The target is the flagellar secretion chaperone FliS from Halanaerobiales.

Target sequence: MTNYKASEQYAQTKIQTASGGDLVVMLYQGCIKFMRLAKKSMEEDNIHNTNEYLIRSQDIIMELLTTLDGEKGGEVATNLAALYEYMYRELIQANMKKDPEKIDQVESMMLELLEAWKEAVKQDRKENGRDRLDVMTGGR

Starting minibinder sequence: MSDYERPLDRLEKSIDKIAKARGVDSPEEIKELKVELFVQLLEIKLEQIRSKNSLKRALDLLKSAFGGDDPLFKAIVKAFNDDDDDDDDDD

All structures and effects described here come from comparing computed models, and none is measured.

The first variant makes two changes in the binder, Arg10Pro and Val35Ile. Arg10, in helix 1, only grazes the target's Asn79, while Val35, in helix 2, rests on the target's Glu119 and Gln123. The predicted effect of the pair is stronger binding, and both changes are carried forward. Pro10 packs against Asn79 and hydrogen-bonds to it through the backbone, while Ile35 keeps the same partners with an extra methyl group. A snugger fit at either site could be responsible.

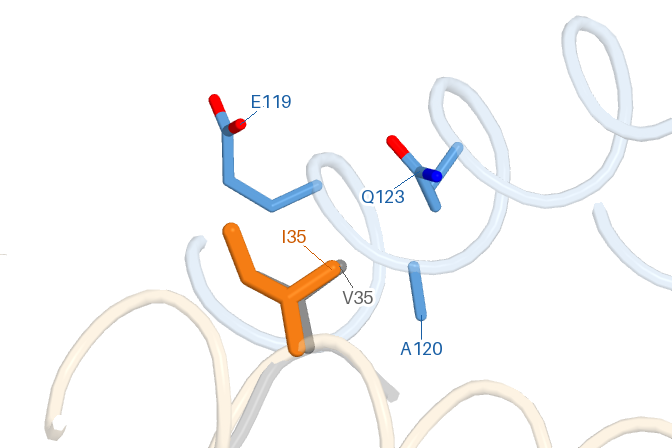
Val35Ile beside the target's Glu119, Ala120 and Gln123, with the old side chain gray, the new one orange and target residues blue. These views use one predicted model apiece and draw its polar contacts as dashes; the text follows the consensus of the predictions, so the two can differ.

Next come Leu46Phe and Ala79Val. The binder's Leu46, in helix 2, lies on the target's Gly20, and its Ala79, in helix 4, brushes the target's Ala18. Relative to the best design so far, predicted binding deteriorates, so neither is kept. Phe46 still meets Gly20, and Val79 now packs on Ala18. Glycine leaves the target's backbone exposed, and a rigid ring may sit less well there than leucine.

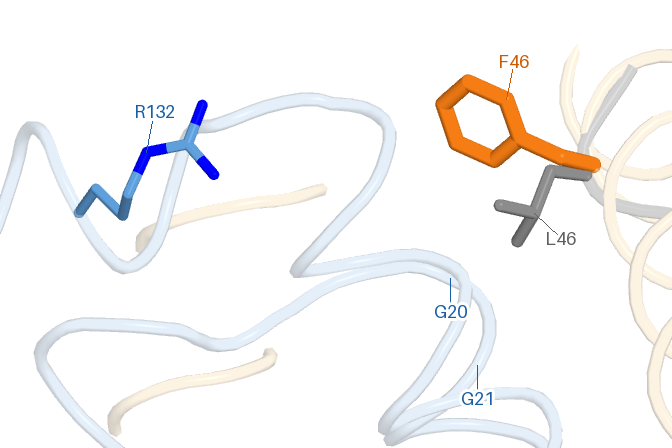
Leu46Phe near the target's Gly20, Gly21 and Arg132.

Pro7Trp is paired with Ile15Val. Pro7, in the binder's opening loop, packs on the target's Tyr86 and Met109, whereas Ile15 in helix 1 hardly reaches the target's Val76. After these changes, the binder is predicted to bind more loosely. Trp7 keeps both partners and hydrogen-bonds to Tyr86, but Val15 has no stable target contact, and the binder's Leu8 loses Met109. The bulky indole may disturb the packing next door.

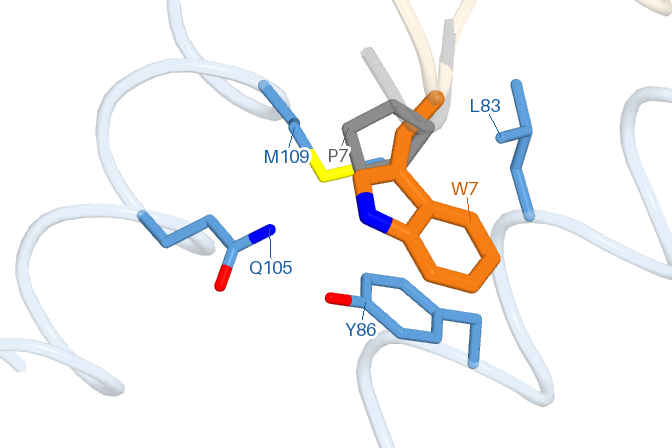
Pro7Trp among the target's Leu83, Tyr86 and Met109.

The next variant combines Asp3Met and Glu43Arg. Asp3 sits in the opening loop without a regular partner, and Glu43, in helix 2, lies close to the target's Asp124 and Glu127. The expected effect is stronger binding, and this becomes the best design so far. Arg43 forms salt bridges with both acidic residues, while Met3 stays off the target. Turning repulsion into attraction is the natural explanation, though the two changes are not tested separately.

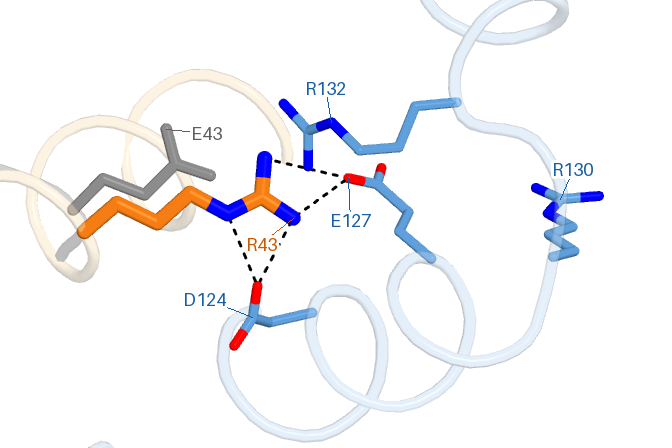
Glu43Arg beside the target's Asp124 and Glu127.

Val39Ser and Lys52Ile follow. Val39, in helix 2, packs against the target's Ala120 and Gln123, and Lys52, in helix 3, just brushes the target's Thr66. Against the best design so far, predicted binding deteriorates sharply. Ser39 scarcely reaches either partner, and Ile52 makes no lasting contact. A small polar side chain probably leaves bare the surface that valine covers, although the lost lysine may also count.

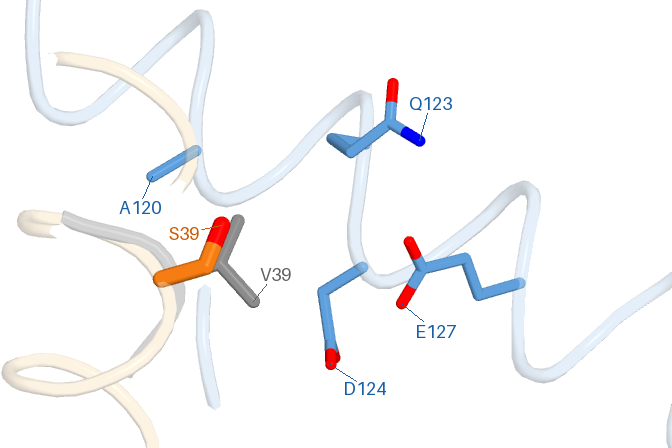
Val39Ser opposite the target's Ala120 and Gln123.

Another variant carries Leu62Val and Ala79Lys. Leu62, in helix 3, sits on the target's hydrophobic patch of Leu23, Met26 and Leu27, and Ala79 is at the margin by the target's Ala18. With these changes, the binder is expected to bind tighter, and both are carried forward. Val62 gives up Leu23 but holds Met26 and Leu27, and the binder's Leu61 now reaches Leu27 too. Lys79 remains marginal. The shorter side chain may let helix 3 settle differently, but the contacts do not clearly explain the gain.

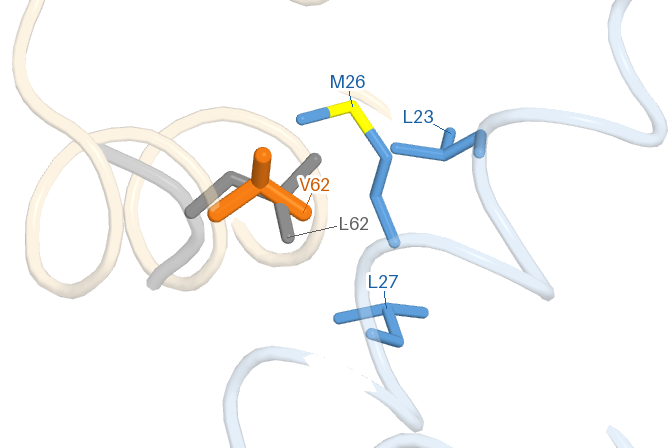
Leu62Val against the target's Leu23, Met26 and Leu27.

Ile18Phe comes with Val39Lys. Ile18, in helix 1, makes only glancing contact with the target's Val76, and Val39 covers the target's Ala120 and Gln123. The computed effect is weaker binding. Phe18 has no consistent partner, while Lys39 keeps the packing, hydrogen-bonds to Gln123 and forms a salt bridge with the target's Glu127. Those polar links may not repay the cost of stripping water from a charge, and a preference for a compact nonpolar residue here would also fit the serine variant.

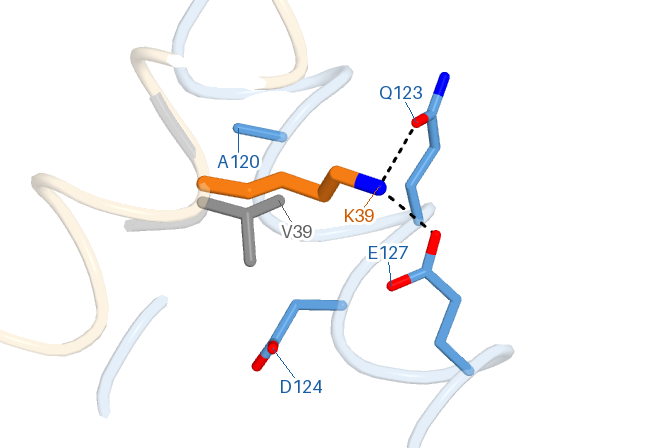
Val39Lys near the target's Ala120, Gln123 and Glu127.

Two neighbors in helix 2 change together in Lys34Leu and Ile35Tyr. Lys34 skims the target's Ala116, and Ile35 rests on the target's Glu119 and Gln123. Compared with the best design so far, modelled binding declines. Leu34 has no steady contact, and Tyr35 trades Gln123 for Ala116 while keeping Glu119. The long ring may fit this helical surface less well than a short branched side chain.

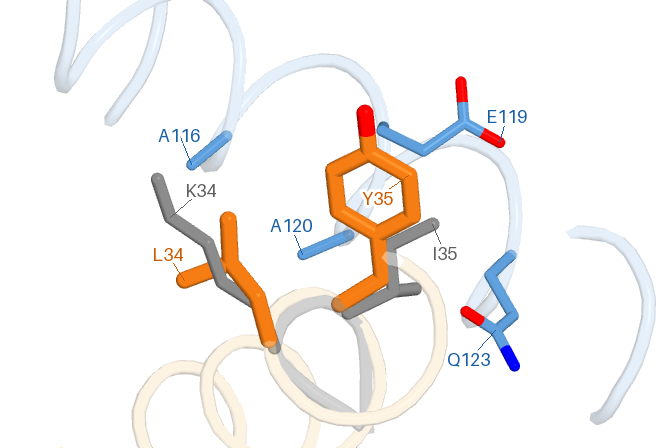
Lys34Leu and Ile35Tyr facing the target's Ala116, Glu119 and Gln123.

Ser14Asp is tried with Ser64Trp. Ser14, in helix 1, lies against the target's Glu75 and Val76, and Ser64, in helix 3, is at the fringe of the target's Phe34 and Arg56. After these changes, the binder is predicted to hold on less tightly. Asp14 hydrogen-bonds to the target's Asn79 but puts a negative charge beside Glu75, and Trp64 gains no real packing for its size. Charge repulsion is a plausible cause.

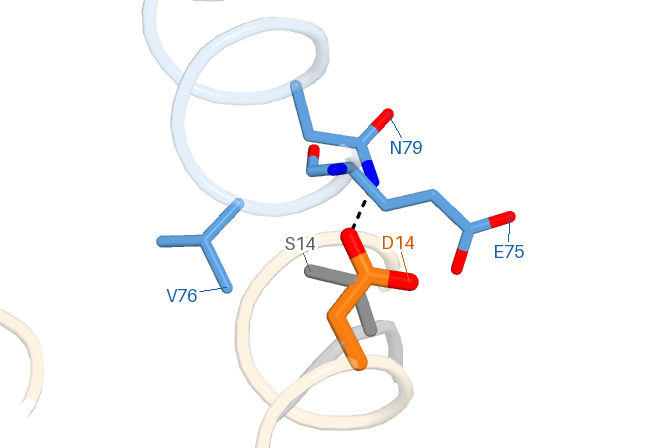
Ser14Asp beside the target's Glu75, Val76 and Asn79.

The next pair is Leu46Lys and Ala58Pro. Leu46 now covers both Gly20 and Gly21 of the target, and Ala58, in helix 3, touches the target's Leu23 and Glu63. The predicted effect is much weaker binding. Lys46 leaves the glycines for a salt bridge with the target's Asp124, and Pro58 adds contact with the target's Leu27. Nearby, the binder's Lys45 and Gln48 lose hydrogen bonds to the target's Leu64 backbone and Asp69, respectively. Uncovering the glycines and straining a helix with proline could both contribute.

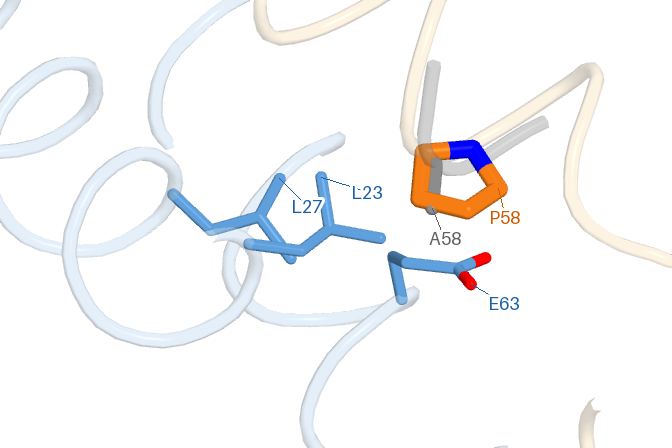
Ala58Pro near the target's Leu23, Leu27 and Glu63.

Arg43Met and Arg57Tyr each replace a binder arginine. Arg43 forms salt bridges with the target's Asp124 and Glu127, and Arg57, in helix 3, with the target's Glu63. Relative to the best design so far, predicted binding worsens. Met43 only brushes Asp124, and Tyr57 merely leans on Glu63. Neither offers a countercharge, which supports the idea that these acidic patches favor basic partners, without showing which matters more.

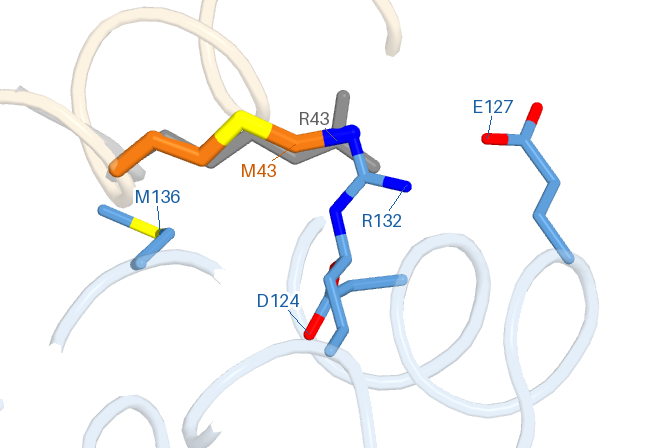
Arg43Met beside the target's Asp124 and Glu127.

Leu46Phe returns, this time with Ile44Val. In helix 2, Ile44 packs on the target's Asp69 and Lys72, and Leu46 on the target's Gly20 and Gly21. With this pair, the binder is predicted to bind far more loosely. Val44 retains both partners, but Phe46 meets only Gly20, and the binder's Leu42 shifts from the target's Asp124 toward Ala120. Both variants containing Phe46 show that shift, so suspicion falls on the ring.

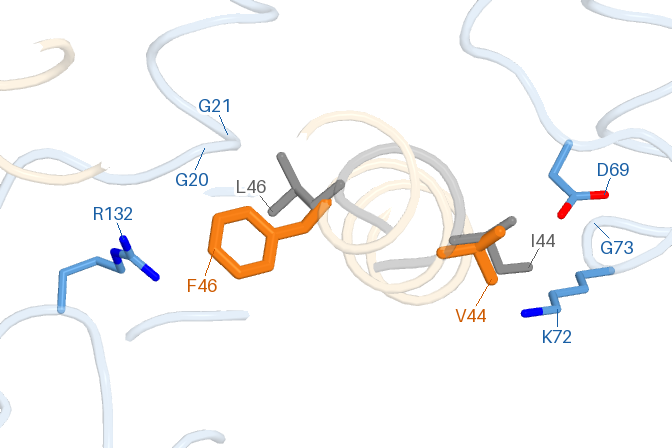
Ile44Val and Leu46Phe with the target's Asp69, Lys72, Gly20 and Gly21.

Leu8Tyr and Leu61Phe bring in two aromatic rings. Leu8, in helix 1, sits on the target's Leu83 and Met109, while Leu61, in helix 3, spans the target's Leu27, Asp59, Ile60 and Glu63. The expected effect is that binding weakens. Phe61 keeps the same partners, but Tyr8 loses Met109, as does the binder's Pro7, and its Ala58 comes off Glu63. The extra bulk may push neighboring residues away from the target.

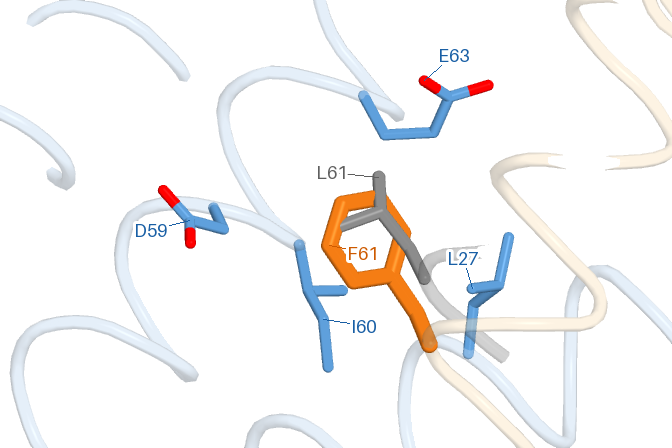
Leu61Phe among the target's Leu27, Asp59, Ile60 and Glu63.

Then come Ile35Glu and Leu72Tyr. Ile35 lies on the target's Glu119 and Gln123, and Leu72, in helix 4, on the target's Ile15 and Met26. Against the best design so far, computed binding deteriorates. Glu35 swaps its packing for a like charge near Glu119. Tyr72 keeps Met26, reaches the target's Lys14 and hydrogen-bonds to its Asp22, but leaves Ile15. Repulsion and lost nonpolar contact probably outweigh the new bond.

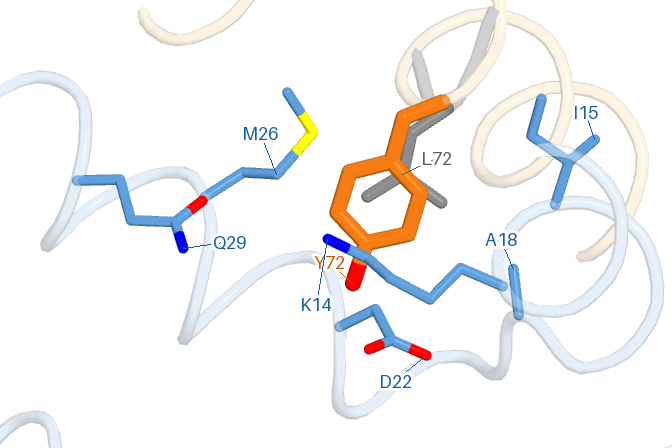
Leu72Tyr near the target's Lys14, Ile15, Asp22 and Met26.

Ile15Leu is combined with Ala75Ser. The binder's Ile15 grazes the target's Val76, and its Ala75, in helix 4, packs on the target's own Ile15. After these changes, the binder is expected to bind more loosely. Leu15 now packs on Val76, but Ser75 hardly reaches the target's Ile15, and the binder's Pro71 loses it as well. A hydroxyl may be poorly suited to that greasy spot.

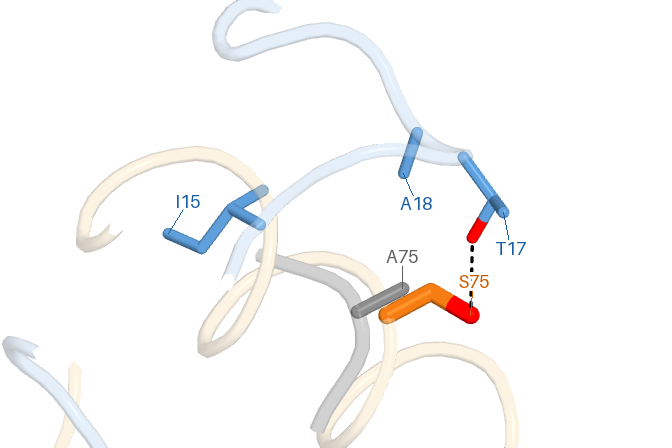
Ala75Ser beside the target's Ile15, Thr17 and Ala18.

Leu46Val and Leu72Gln replace the leucines covering, respectively, the target's Gly20 and Gly21 and its Ile15 and Met26. The modelled effect is weaker binding. Val46 reaches only Gly20, Gln72 keeps only Met26, and the binder's Pro71 again comes off the target's Ile15. Every substitute tried at 46 misses Gly21 and both at 72 miss Ile15, suggesting that leucine has the shape and nonpolar character each site favors.

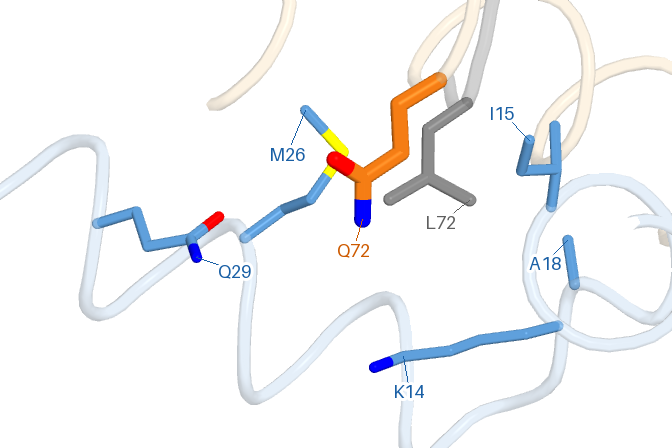
Leu72Gln near the target's Ile15 and Met26.

The next variant has Leu42Met and Phe80His. Leu42, in helix 2, nestles among the target's Gly21, Val24, Trp117, Val121 and Asp124, and Phe80, in helix 4, covers the target's Gly20 and Leu23. Relative to the best design so far, predicted binding falls steeply. Met42 loses Val24, and His80 has no stable contact at all. The smaller, more polar ring probably fails to cover this nonpolar surface, though methionine may share the blame.

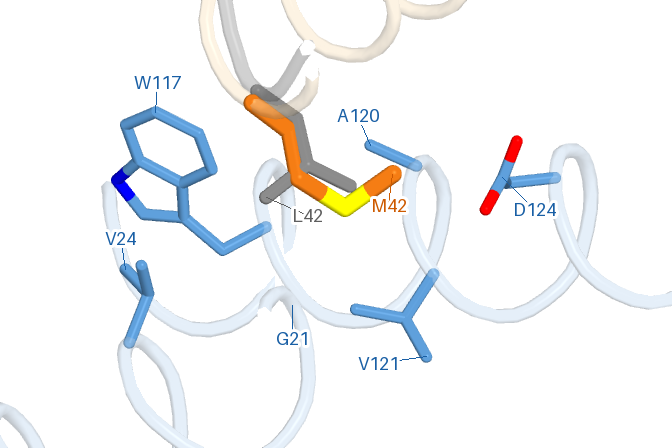
Leu42Met among the target's Gly21, Val24, Trp117, Val121 and Asp124.

Ile44Val reappears alongside Gln48Arg, both in helix 2. Ile44 packs on the target's Asp69 and Lys72, while Gln48 rests on the target's Thr67 and hydrogen-bonds to Asp69. With these changes, the binder is predicted to bind about as before, and neither is adopted. Val44 keeps its partners, and Arg48 packs on the target's Leu68 and Asp69, hydrogen-bonding to the Leu68 backbone. One polar link seems to substitute for another. The apparent tolerance of Val44 also points toward Phe46 as the cause of the earlier large drop.

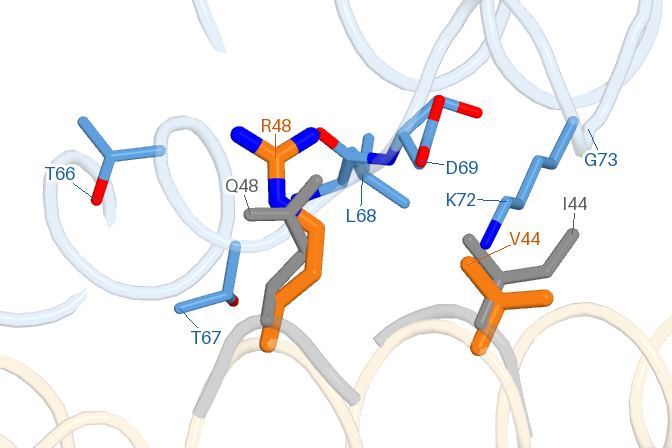
Ile44Val and Gln48Arg along the target's Thr67, Leu68, Asp69 and Lys72.

Ser14Ala is paired with Phe73Tyr. Ser14 touches the target's Glu75 and Val76, and Phe73, in helix 4, only skirts the target's Met26. The predicted effect is that binding gets neither stronger nor weaker, so the best design so far stands. Ala14 keeps Glu75, and Tyr73 stays peripheral. The binder's Pro10 loses its hydrogen bond to the target's Asn79, as it does with Asp14, so that loss alone is unlikely to explain the aspartate variant. Position 14 seems to accept a small neutral residue.

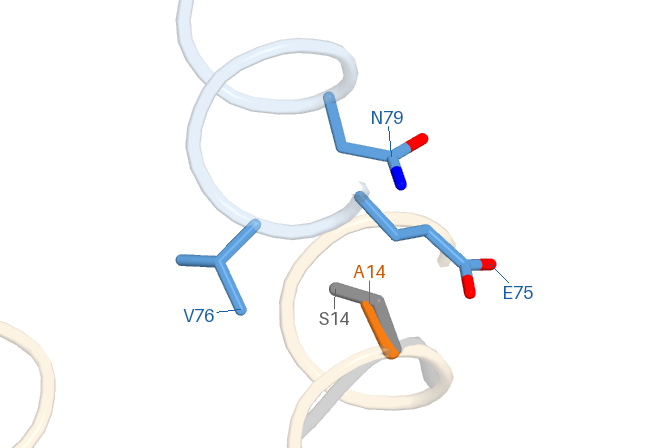
Ser14Ala beside the target's Glu75, Val76 and Asn79.

The best design overall carries Asp3Met, Arg10Pro, Val35Ile, Glu43Arg, Leu62Val and Ala79Lys. It is predicted to bind far better than the starting design, and its interface is modelled with confidence.

Final sequence: MSMYERPLDPLEKSIDKIAKARGVDSPEEIKELKIELFVQLLRIKLEQIRSKNSLKRALDLVKSAFGGDDPLFKAIVKKFNDDDDDDDDDD

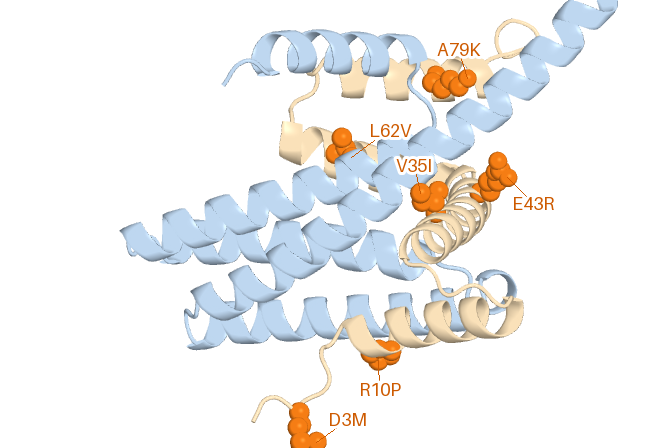
The final complex, with the target pale blue, the binder pale orange and side chains that differ from the start shown as orange spheres.

Since changes come in pairs, single-position preferences are inferences, but the predictions favor well-fitted nonpolar side chains through the core. In binder helix 2, that means Ile35 and Val39 along the target's Glu119, Ala120 and Gln123, Phe38, Leu41 and Leu42 around its Trp117, and Leu46 over its Gly20 and Gly21. In helices 3 and 4, Leu61, Val62, Phe66, Ile76 and Phe80 cover the target's Leu23, Met26 and Leu27, with Leu72 and Ala75 on its Ile15. At the binder's N-terminal end, Pro7 and Leu8 meet the target's Met109.

Around that core, the predictions favor positive charge facing the target's acids: Arg43 toward Asp124 and Glu127, Arg57 toward Glu63, and the unchanged Lys17 toward Glu75. Binder positions 44, 48 and 73 appear to allow some freedom. What the predictions disfavor is an acid at 14, 35 or 43, a polar residue at 39, 46, 72, 75 or 80, and a bulky ring in place of a well-seated aliphatic residue. A new hydrogen bond or salt bridge is not expected to make up for lost packing.